# Shaping a minibinder against a bacterial multi-ubiquitin domain-containing protein

The starting design is a 90-residue minibinder with no clearly defined position on its target, a bacterial multi-ubiquitin domain-containing protein (the sequence shown may be one domain of it). All structures and changes in binding described here are computed predictions, not experimental observations.

Target sequence: MSNEHAKNGNDFTPIIIDNKPYKAPKSPMTGSELRALAVPPIASDYELWLEMPGDDDDKIADNQAVELKPGMHFYSVLGQINPGASDGTL

Starting design: DNRLDVDIRLDPENPNRLFVRMRARRGSKGFRRMNEFFERLSRLYETTPMKLDARLVPDGDDAVLDVDVTFDEREDKDDLERYARELKAQ

Computed backbone of the complex, before any changes:
């Protein structure tokens, strides 16, 4: 773990979250760490999903470790819009 | 199974109101299309005058999206209805 040495250009994995590119600093990363990598961070009322080739995408649990590969696409899913709340907060 | 089941209902008493119910297996390509619709609706809620009650809930292996929306402007209702009908026709 070096912080003051010359940089290596190969210290990250390029991934996509909600159609934006990010540099993942390590592999594996948990769902919680992936949520925190996004800008803005993915809030707890969203689910995190990984696009998969084939029929079924994977829902990523907060404690689930994901081995990262370049070009992986993650997306968030909002659970509910709350349209009648007193102050209009979603 | 990549299907997205879409049911669209109108309110004969209010031409600005639209009901949409969608069903897809969680993680399927239909589920991705449902999520895209839901995200578009969420963004519209931030910028467009409307009364909205929407939920995305699990039902076994499926996700069900229920939407009851009334727009101030007929054009906005027509635009969302058109998008829902495009999804239905796939």
């Amino acid at each position: 773990m070096s912080n003051e040495h010359a940089k290596n250009g190969n210290d990250f994995t390029p991934i996509i979250i909600d159609n934006k590119p990010y540099k993942a600093p390590k592999s594996p990363m948990t769902g919680s760490e992936l949520r925190a990598l996004a800008v803005p961070p993915i809030a707890s009322d969203y689910e995190l999903w990984l696009e998969m080739p084939g029929d079924d995408d994977d829902k990523i649990a907060d404690n689930q470790a994901v081995e990262l590969k370049p070009g992986m696409h993650f997306y968030s899913v909002l659970g509910q819009i709350n349209p009648g709340a007193s102050d209009g907060t979603l | 199974d990549n299907r997205l089941d879409v049911d669209i209902r109108l309110d004969p008493e209010n031409p600005n109101r639209l009901f949409v119910r969608m069903r897809a297996r969680r993680g399927s390509k239909g589920f991705r299309r449902m999520n895209e619709f839901f995200e578009r609706l969420s963004r519209l809620y931030e910028t467009t005058p409307m009364k909205l009650d929407a939920r995305l809930v699990p039902d076994g292996d499926d996700a069900v999206l229920d939407v009851d929306v009334t727009f101030d402007e007929r054009e906005d209702k027509d635009d969302l209805e058109r998008y829902a009908r495009e999804l239905k026709a796939q």

Each round alters the best design so far and is judged against it. Changes always refer to binder residues, and target residues are identified as such.

## Round 1: Leu41Lys + Asp53Asn

Leu41 lies in the first helix and Asp53 in the third strand, neither with assignable contacts. The pair is predicted to be harmless but no help, and the starting design stays. Neither new side chain holds a lasting contact with the target, which may explain the indifference.

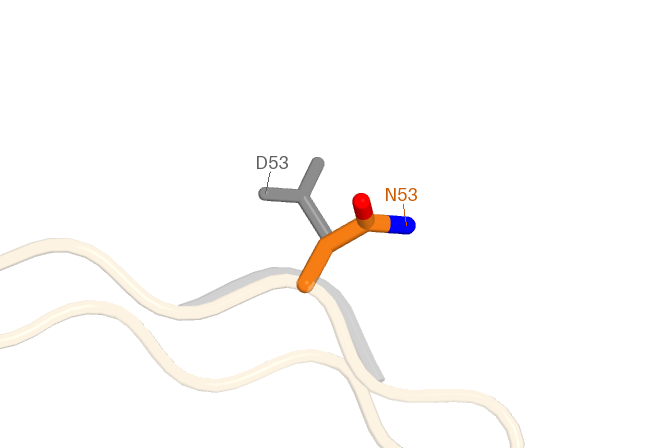
Asp53Asn, with the old binder overlaid on the new pose, the old side chain gray and the new orange; target residues, blue elsewhere, are too distant to draw. Dashes in these pictures mark polar contacts in a single prediction; the text counts only contacts that most of the models share.

## Round 2: Arg32Tyr

Arg32, in the first helix, has no defined partner in the starting design. With tyrosine there, the design ranks lower and is dropped. Its placement remains uncertain, so contacts cannot explain the loss.

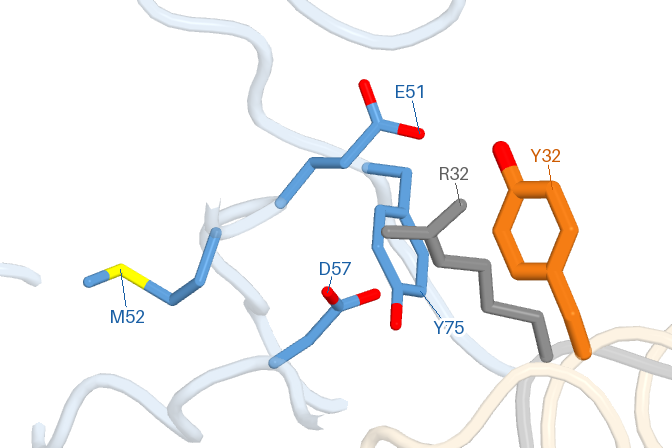
Arg32Tyr beside target Glu51, Met52, Asp57 and Tyr75.

## Round 3: Arg26Glu

This change reverses the charge of Arg26, a loop residue with no assigned contacts. It is predicted to boost binding, and the variant becomes the best design so far.

The binder now takes up a defined position, with Glu26 resting against target Trp49. Glu26 also lies near target Glu47, where like charges should repel, so these contacts do not fully explain the gain. Removing the positive charge may matter more than adding a negative one.

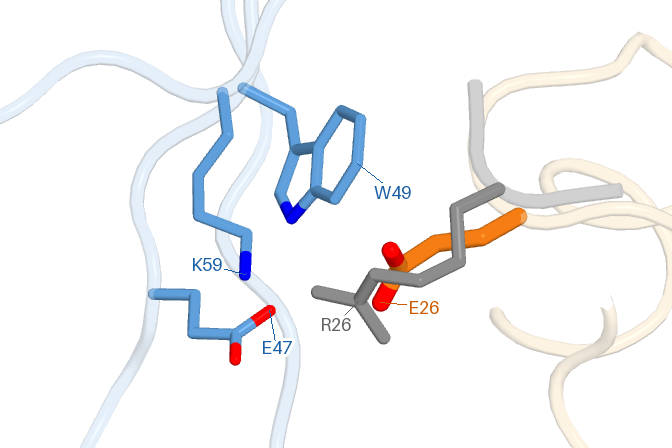
Arg26Glu with target Glu47, Trp49 and Lys59.

## Round 4: Ser42His + Tyr45Lys

In the helix, Ser42 grazes target Leu78 and Ile81, while Tyr45 leans on that same isoleucine. Predicted affinity is far lower with the two changes. The binder loses its defined placement, perhaps because Ile81 loses nonpolar cover, though this round cannot apportion the blame.

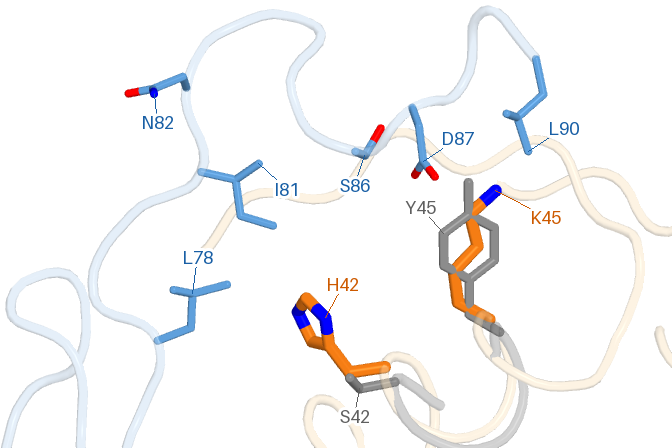
Ser42His + Tyr45Lys near target Leu78, Ile81 and Asn82.

## Round 5: Tyr45Lys

Here lysine replaces the ring lying against target Ile81, and Ser42 stays. The design ranks far lower, and no reliable binding position emerges. Tyr45Lys is therefore enough to cause a large loss, probably because a flexible, charged chain covers isoleucine poorly compared with a broad aromatic face.

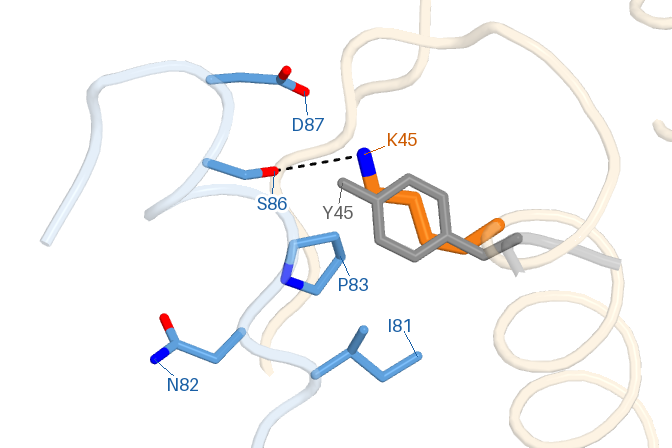
Tyr45Lys with target Ile81, Asn82 and Pro83.

## Round 6: Phe38Met + Tyr45Lys

Phe38 extends from the helix across target Leu78, Gly79, Gln80 and Ile81, sharing the last with Tyr45. Replacing both is computed to be strongly unfavorable, and the interface becomes uncertain. Since Tyr45Lys is so costly alone, the result says little about methionine.

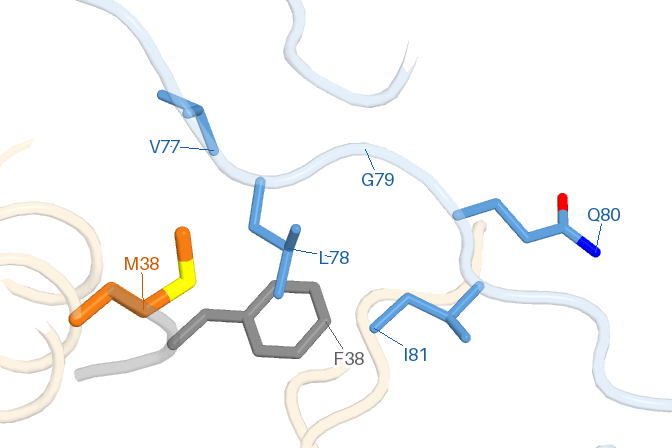
Phe38Met along target Val77 through Ile81.

## Round 7: Glu26Lys

Glu26, against target Trp49 and near target Glu47, becomes a positive residue. This is predicted to diminish binding sharply, and the binder no longer settles in place. Both lysine and arginine fare worse than glutamate, suggesting that positive charge is unwelcome here despite the neighboring acid.

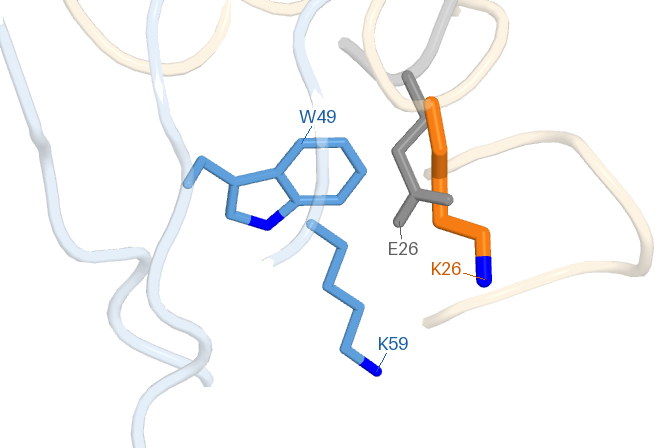
Glu26Lys beside target Trp49 and Lys59.

## Round 8: Tyr45His

Histidine puts a smaller, more polar ring where Tyr45 meets target Ile81. Predicted affinity is lower, though the drop is less severe than with lysine. No dependable contacts emerge, but the order of tyrosine, histidine and lysine is consistent with a need for a broad, largely nonpolar surface.

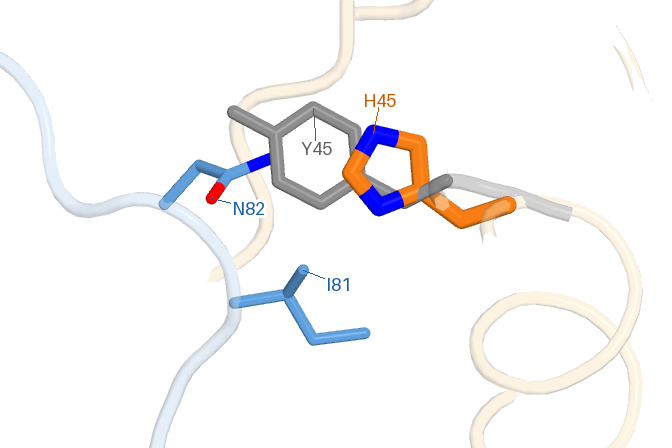
Tyr45His next to target Ile81 and Asn82.

## Round 9: Asp53Ile

Asp53 only brushes target Ile81 and Pro83 from the third strand. Isoleucine is predicted to be very harmful, leaving the binder without a clear placement. Such light contacts do not explain so large a loss. The position may prefer a polar residue, although asparagine was tolerated only in a paired change to the starting design.

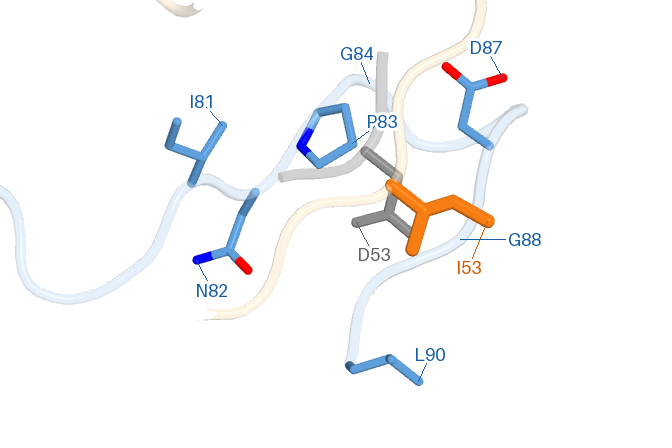
Asp53Ile among target residues including Ile81, Asn82 and Pro83.

## Round 10: Tyr45Lys + Asp72Ala

Tyr45 covers target Ile81, whereas the loop residue Asp72 has no regular partner on the target. The variant ranks far lower and cannot be placed reliably. Removing the acid evidently fails to offset the lysine at position 45.

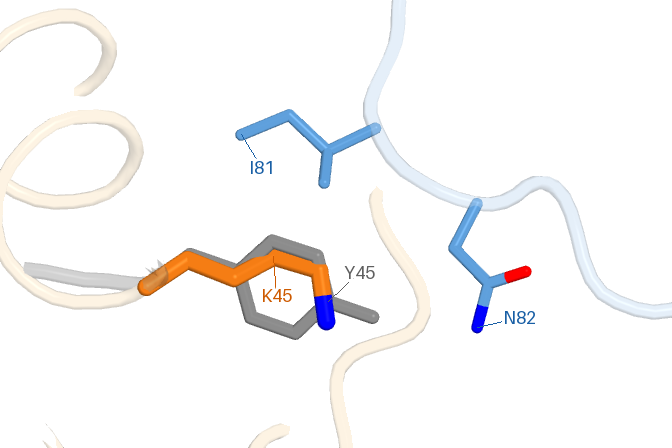
Tyr45Lys, overlaid on the earlier design's pose, with target Ile81 and Asn82.

## Round 11: Ala54Ile

Ala54, in the third strand, forms a backbone-to-backbone hydrogen bond with target Ile81. The change is computed to be highly unfavorable, and the defined interface disappears. Backbone pairing brings two chains close together, so a bulky, branched side chain may not fit.

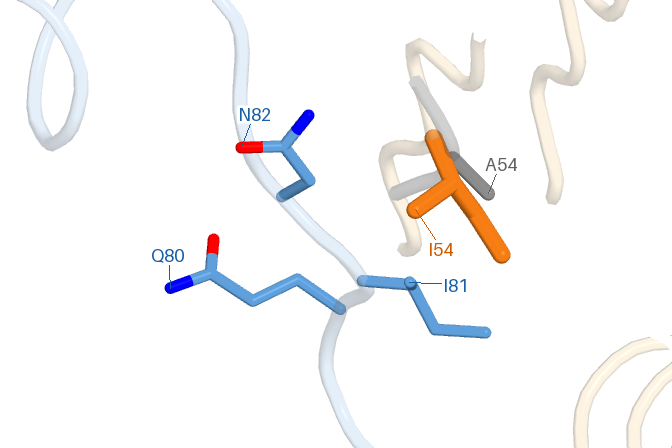
Ala54Ile, overlaid on the earlier design's pose, with target Gln80, Ile81 and Asn82.

## Round 12: Arg32His + Ala54Leu

Arg32 forms salt bridges with target Glu51 and Asp57, lies against target Glu51 and Tyr75, and hydrogen-bonds to the backbone of target Met52. Ala54 pairs with target Ile81. Together the changes are predicted to diminish binding greatly, and the binder's position becomes unclear. Histidine, short and mostly neutral, probably cannot keep arginine's network, and leucine may crowd the strand. Either could be responsible.

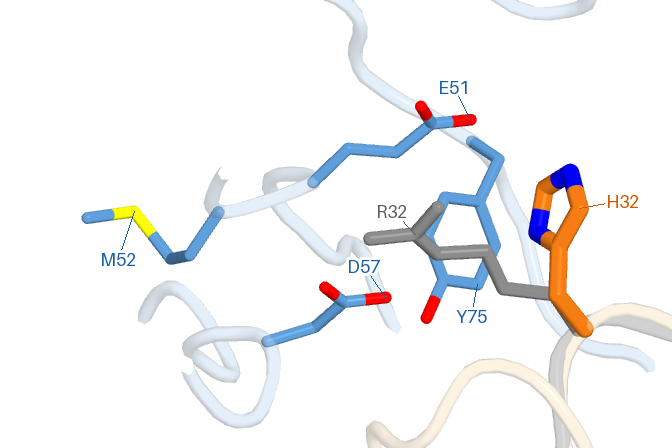
Arg32His, overlaid on the earlier design's pose, with target Glu51, Met52, Asp57 and Tyr75.

## Round 13: Gly27Arg

The backbone of Gly27, in the loop before the helix, hydrogen-bonds to that of target Asp57. With arginine, predicted affinity is much lower, and no well-defined complex forms. Although nearby target acids might attract arginine, the loop may depend on glycine's small size and backbone freedom.

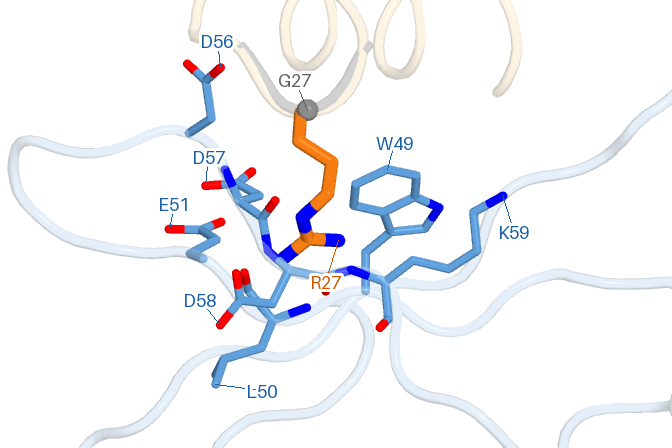
Gly27Arg, overlaid on the earlier design's pose, near target Trp49, Glu51, Asp56 and Asp57.

## Round 14: Phe38Leu + Arg55Asn

Phe38 spans target Leu78 through Ile81, and the strand residue Arg55 skims target Gly79 and Gln80. This pair ranks far lower, with no trustworthy placement. Leucine is hydrophobic but may lack the reach to cover this stretch; a cost from Arg55Asn cannot be excluded.

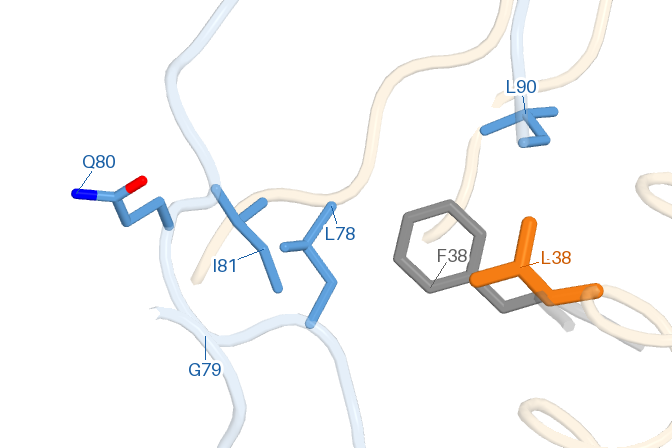
Phe38Leu with target Leu78 through Ile81, and Leu90.

## Round 15: Phe38Val

Phe38, lying over target Leu78 through Ile81, is now changed alone. Valine is predicted to be very harmful, and the binder loses its seat. Hydrophobicity is apparently not sufficient: valine is short, and branching next to the backbone also suits a helix poorly.

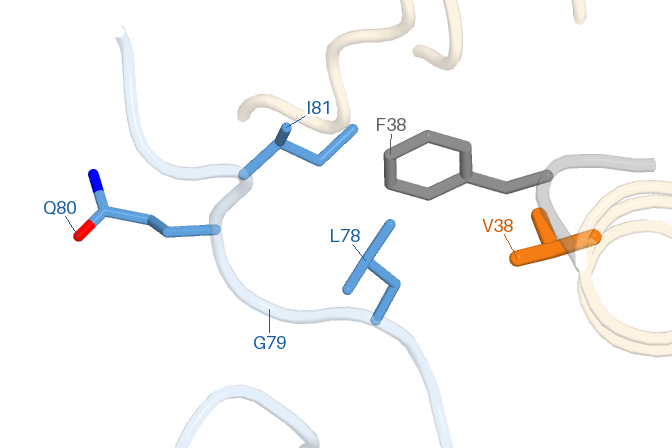
Phe38Val facing target Leu78, Gly79, Gln80 and Ile81.

## Round 16: Phe31Met + Ala54Gly

Phe31, early in the helix, nestles against target Trp49 and Val77, while Ala54 bonds to the backbone of target Ile81. The combination is computed to be strongly unfavorable and leaves the interface unresolved. Losing the aromatic ring may loosen packing, and glycine may make the strand too flexible, but neither effect is isolated.

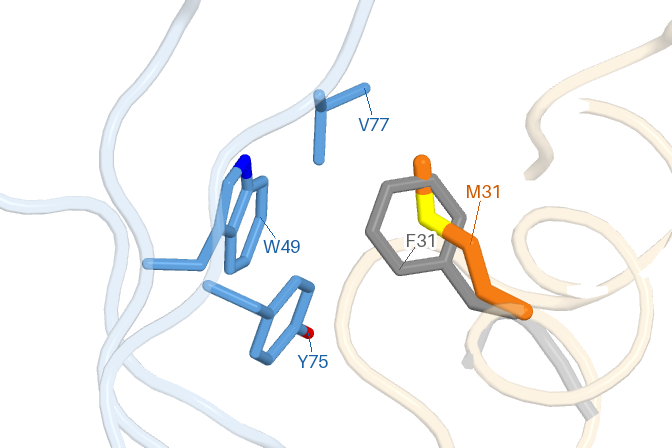
Phe31Met, overlaid on the earlier design's pose, with target Trp49, Tyr75 and Val77.

## Round 17: Glu39Asp + Leu56Val

Glu39 in the helix lightly contacts target Ser76 and Leu78, and Leu56 in the strand shares a backbone hydrogen bond with target Gly79. Shortening both side chains makes predicted affinity far lower. No clear placement survives, and the old contacts do not show why two conservative changes cost so much.

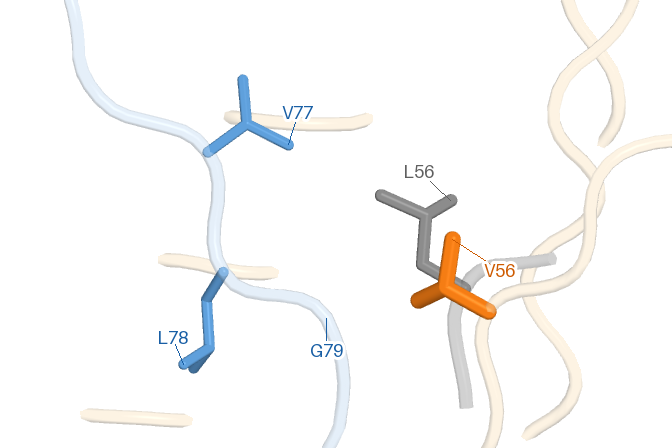
Leu56Val, overlaid on the earlier design's pose, with target Val77, Leu78 and Gly79.

## Round 18: Leu41Phe

Leu41 makes only a glancing contact with target Ile81. The phenylalanine variant ranks far lower and has no settled position. That contact does not account for the loss. A rigid ring might disturb the binder's own packing in a way that the flexible lysine of round 1 need not.

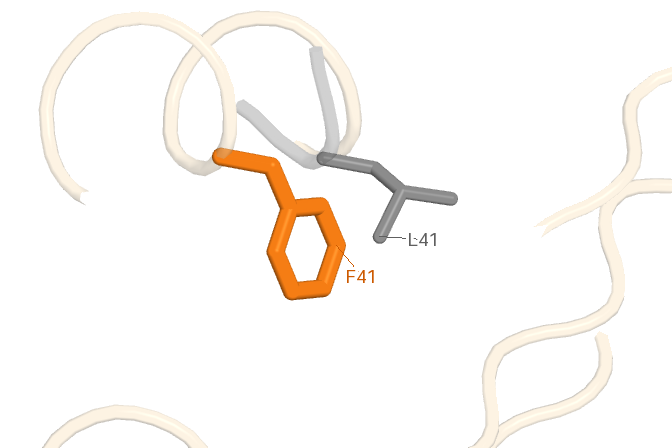
Leu41Phe, with no target residue near enough to draw.

## Round 19: Phe38Met + Met50Leu

Phe38 covers target Leu78 through Ile81, while Met50, in the third strand, has no persistent target contact. The pair is predicted to boost binding greatly, and both changes are kept.

Met38 lies against target Leu78, Gln80 and Ile81, and Leu50 still lacks a steady partner. Elsewhere, Tyr45 gains packing against target Asn82, and Ala54 against target Ile81. Long, unbranched methionine may supply reach that leucine and valine lack while letting the target settle closer than phenylalanine does. Leu50 could instead help through the binder's fold, so neither change can take sole credit.

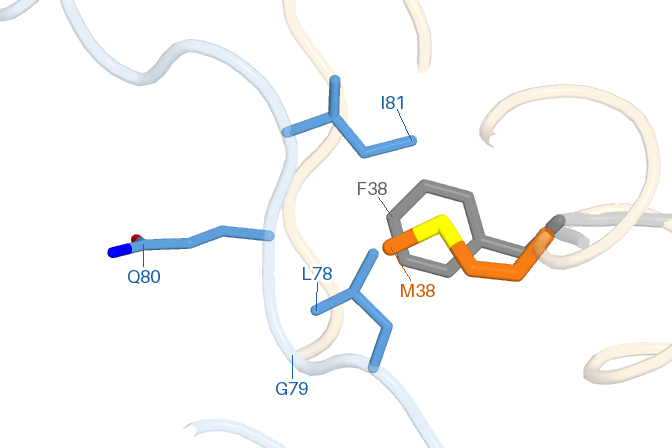
Phe38Met with target Leu78, Gly79, Gln80 and Ile81.

## What this target wants from a binder

The best design overall carries Arg26Glu + Phe38Met + Met50Leu. It ranks far higher than the start, and its interface is predicted with confidence.

Final design: DNRLDVDIRLDPENPNRLFVRMRAREGSKGFRRMNEFMERLSRLYETTPLKLDARLVPDGDDAVLDVDVTFDEREDKDDLERYARELKAQ

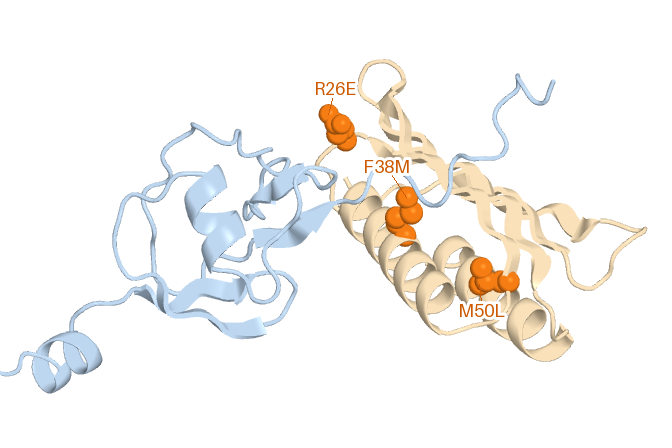
The whole final complex, with the target pale blue, the binder pale orange and side chains that differ from the start as orange spheres.

The predictions favor a binder that holds two regions. The first is the target segment from Leu78 to Asn82, whose Ile81 is surrounded by binder Met38, Tyr45, Leu52 and Ala54. The backbones of binder Leu52, Ala54 and Leu56 hydrogen-bond to target Asn82, Ile81 and Gly79, respectively. The preferred side chains are a broad aromatic at 45, a small alanine at 54 and a long, flexible hydrophobe at 38, accompanied by Leu50.

In the second region, binder Phe31 sets an aromatic ring against target Trp49, Tyr75 and Val77, and binder Asn35 bonds to the backbone of target Ser76. Long, positive side chains meet the target's acids: Arg25 pairs with target Asp56, and Arg32 with target Glu51 and Asp57. In the loop between these arginines, the predictions favor glutamate at 26 and glycine at 27.

They disfavor positive charge at binder positions 26, 27 and 45, histidine at 45, tyrosine at 32, valine at 38, phenylalanine at 41 and isoleucine at 53 or 54. Added bulk appears especially risky where the two backbones meet.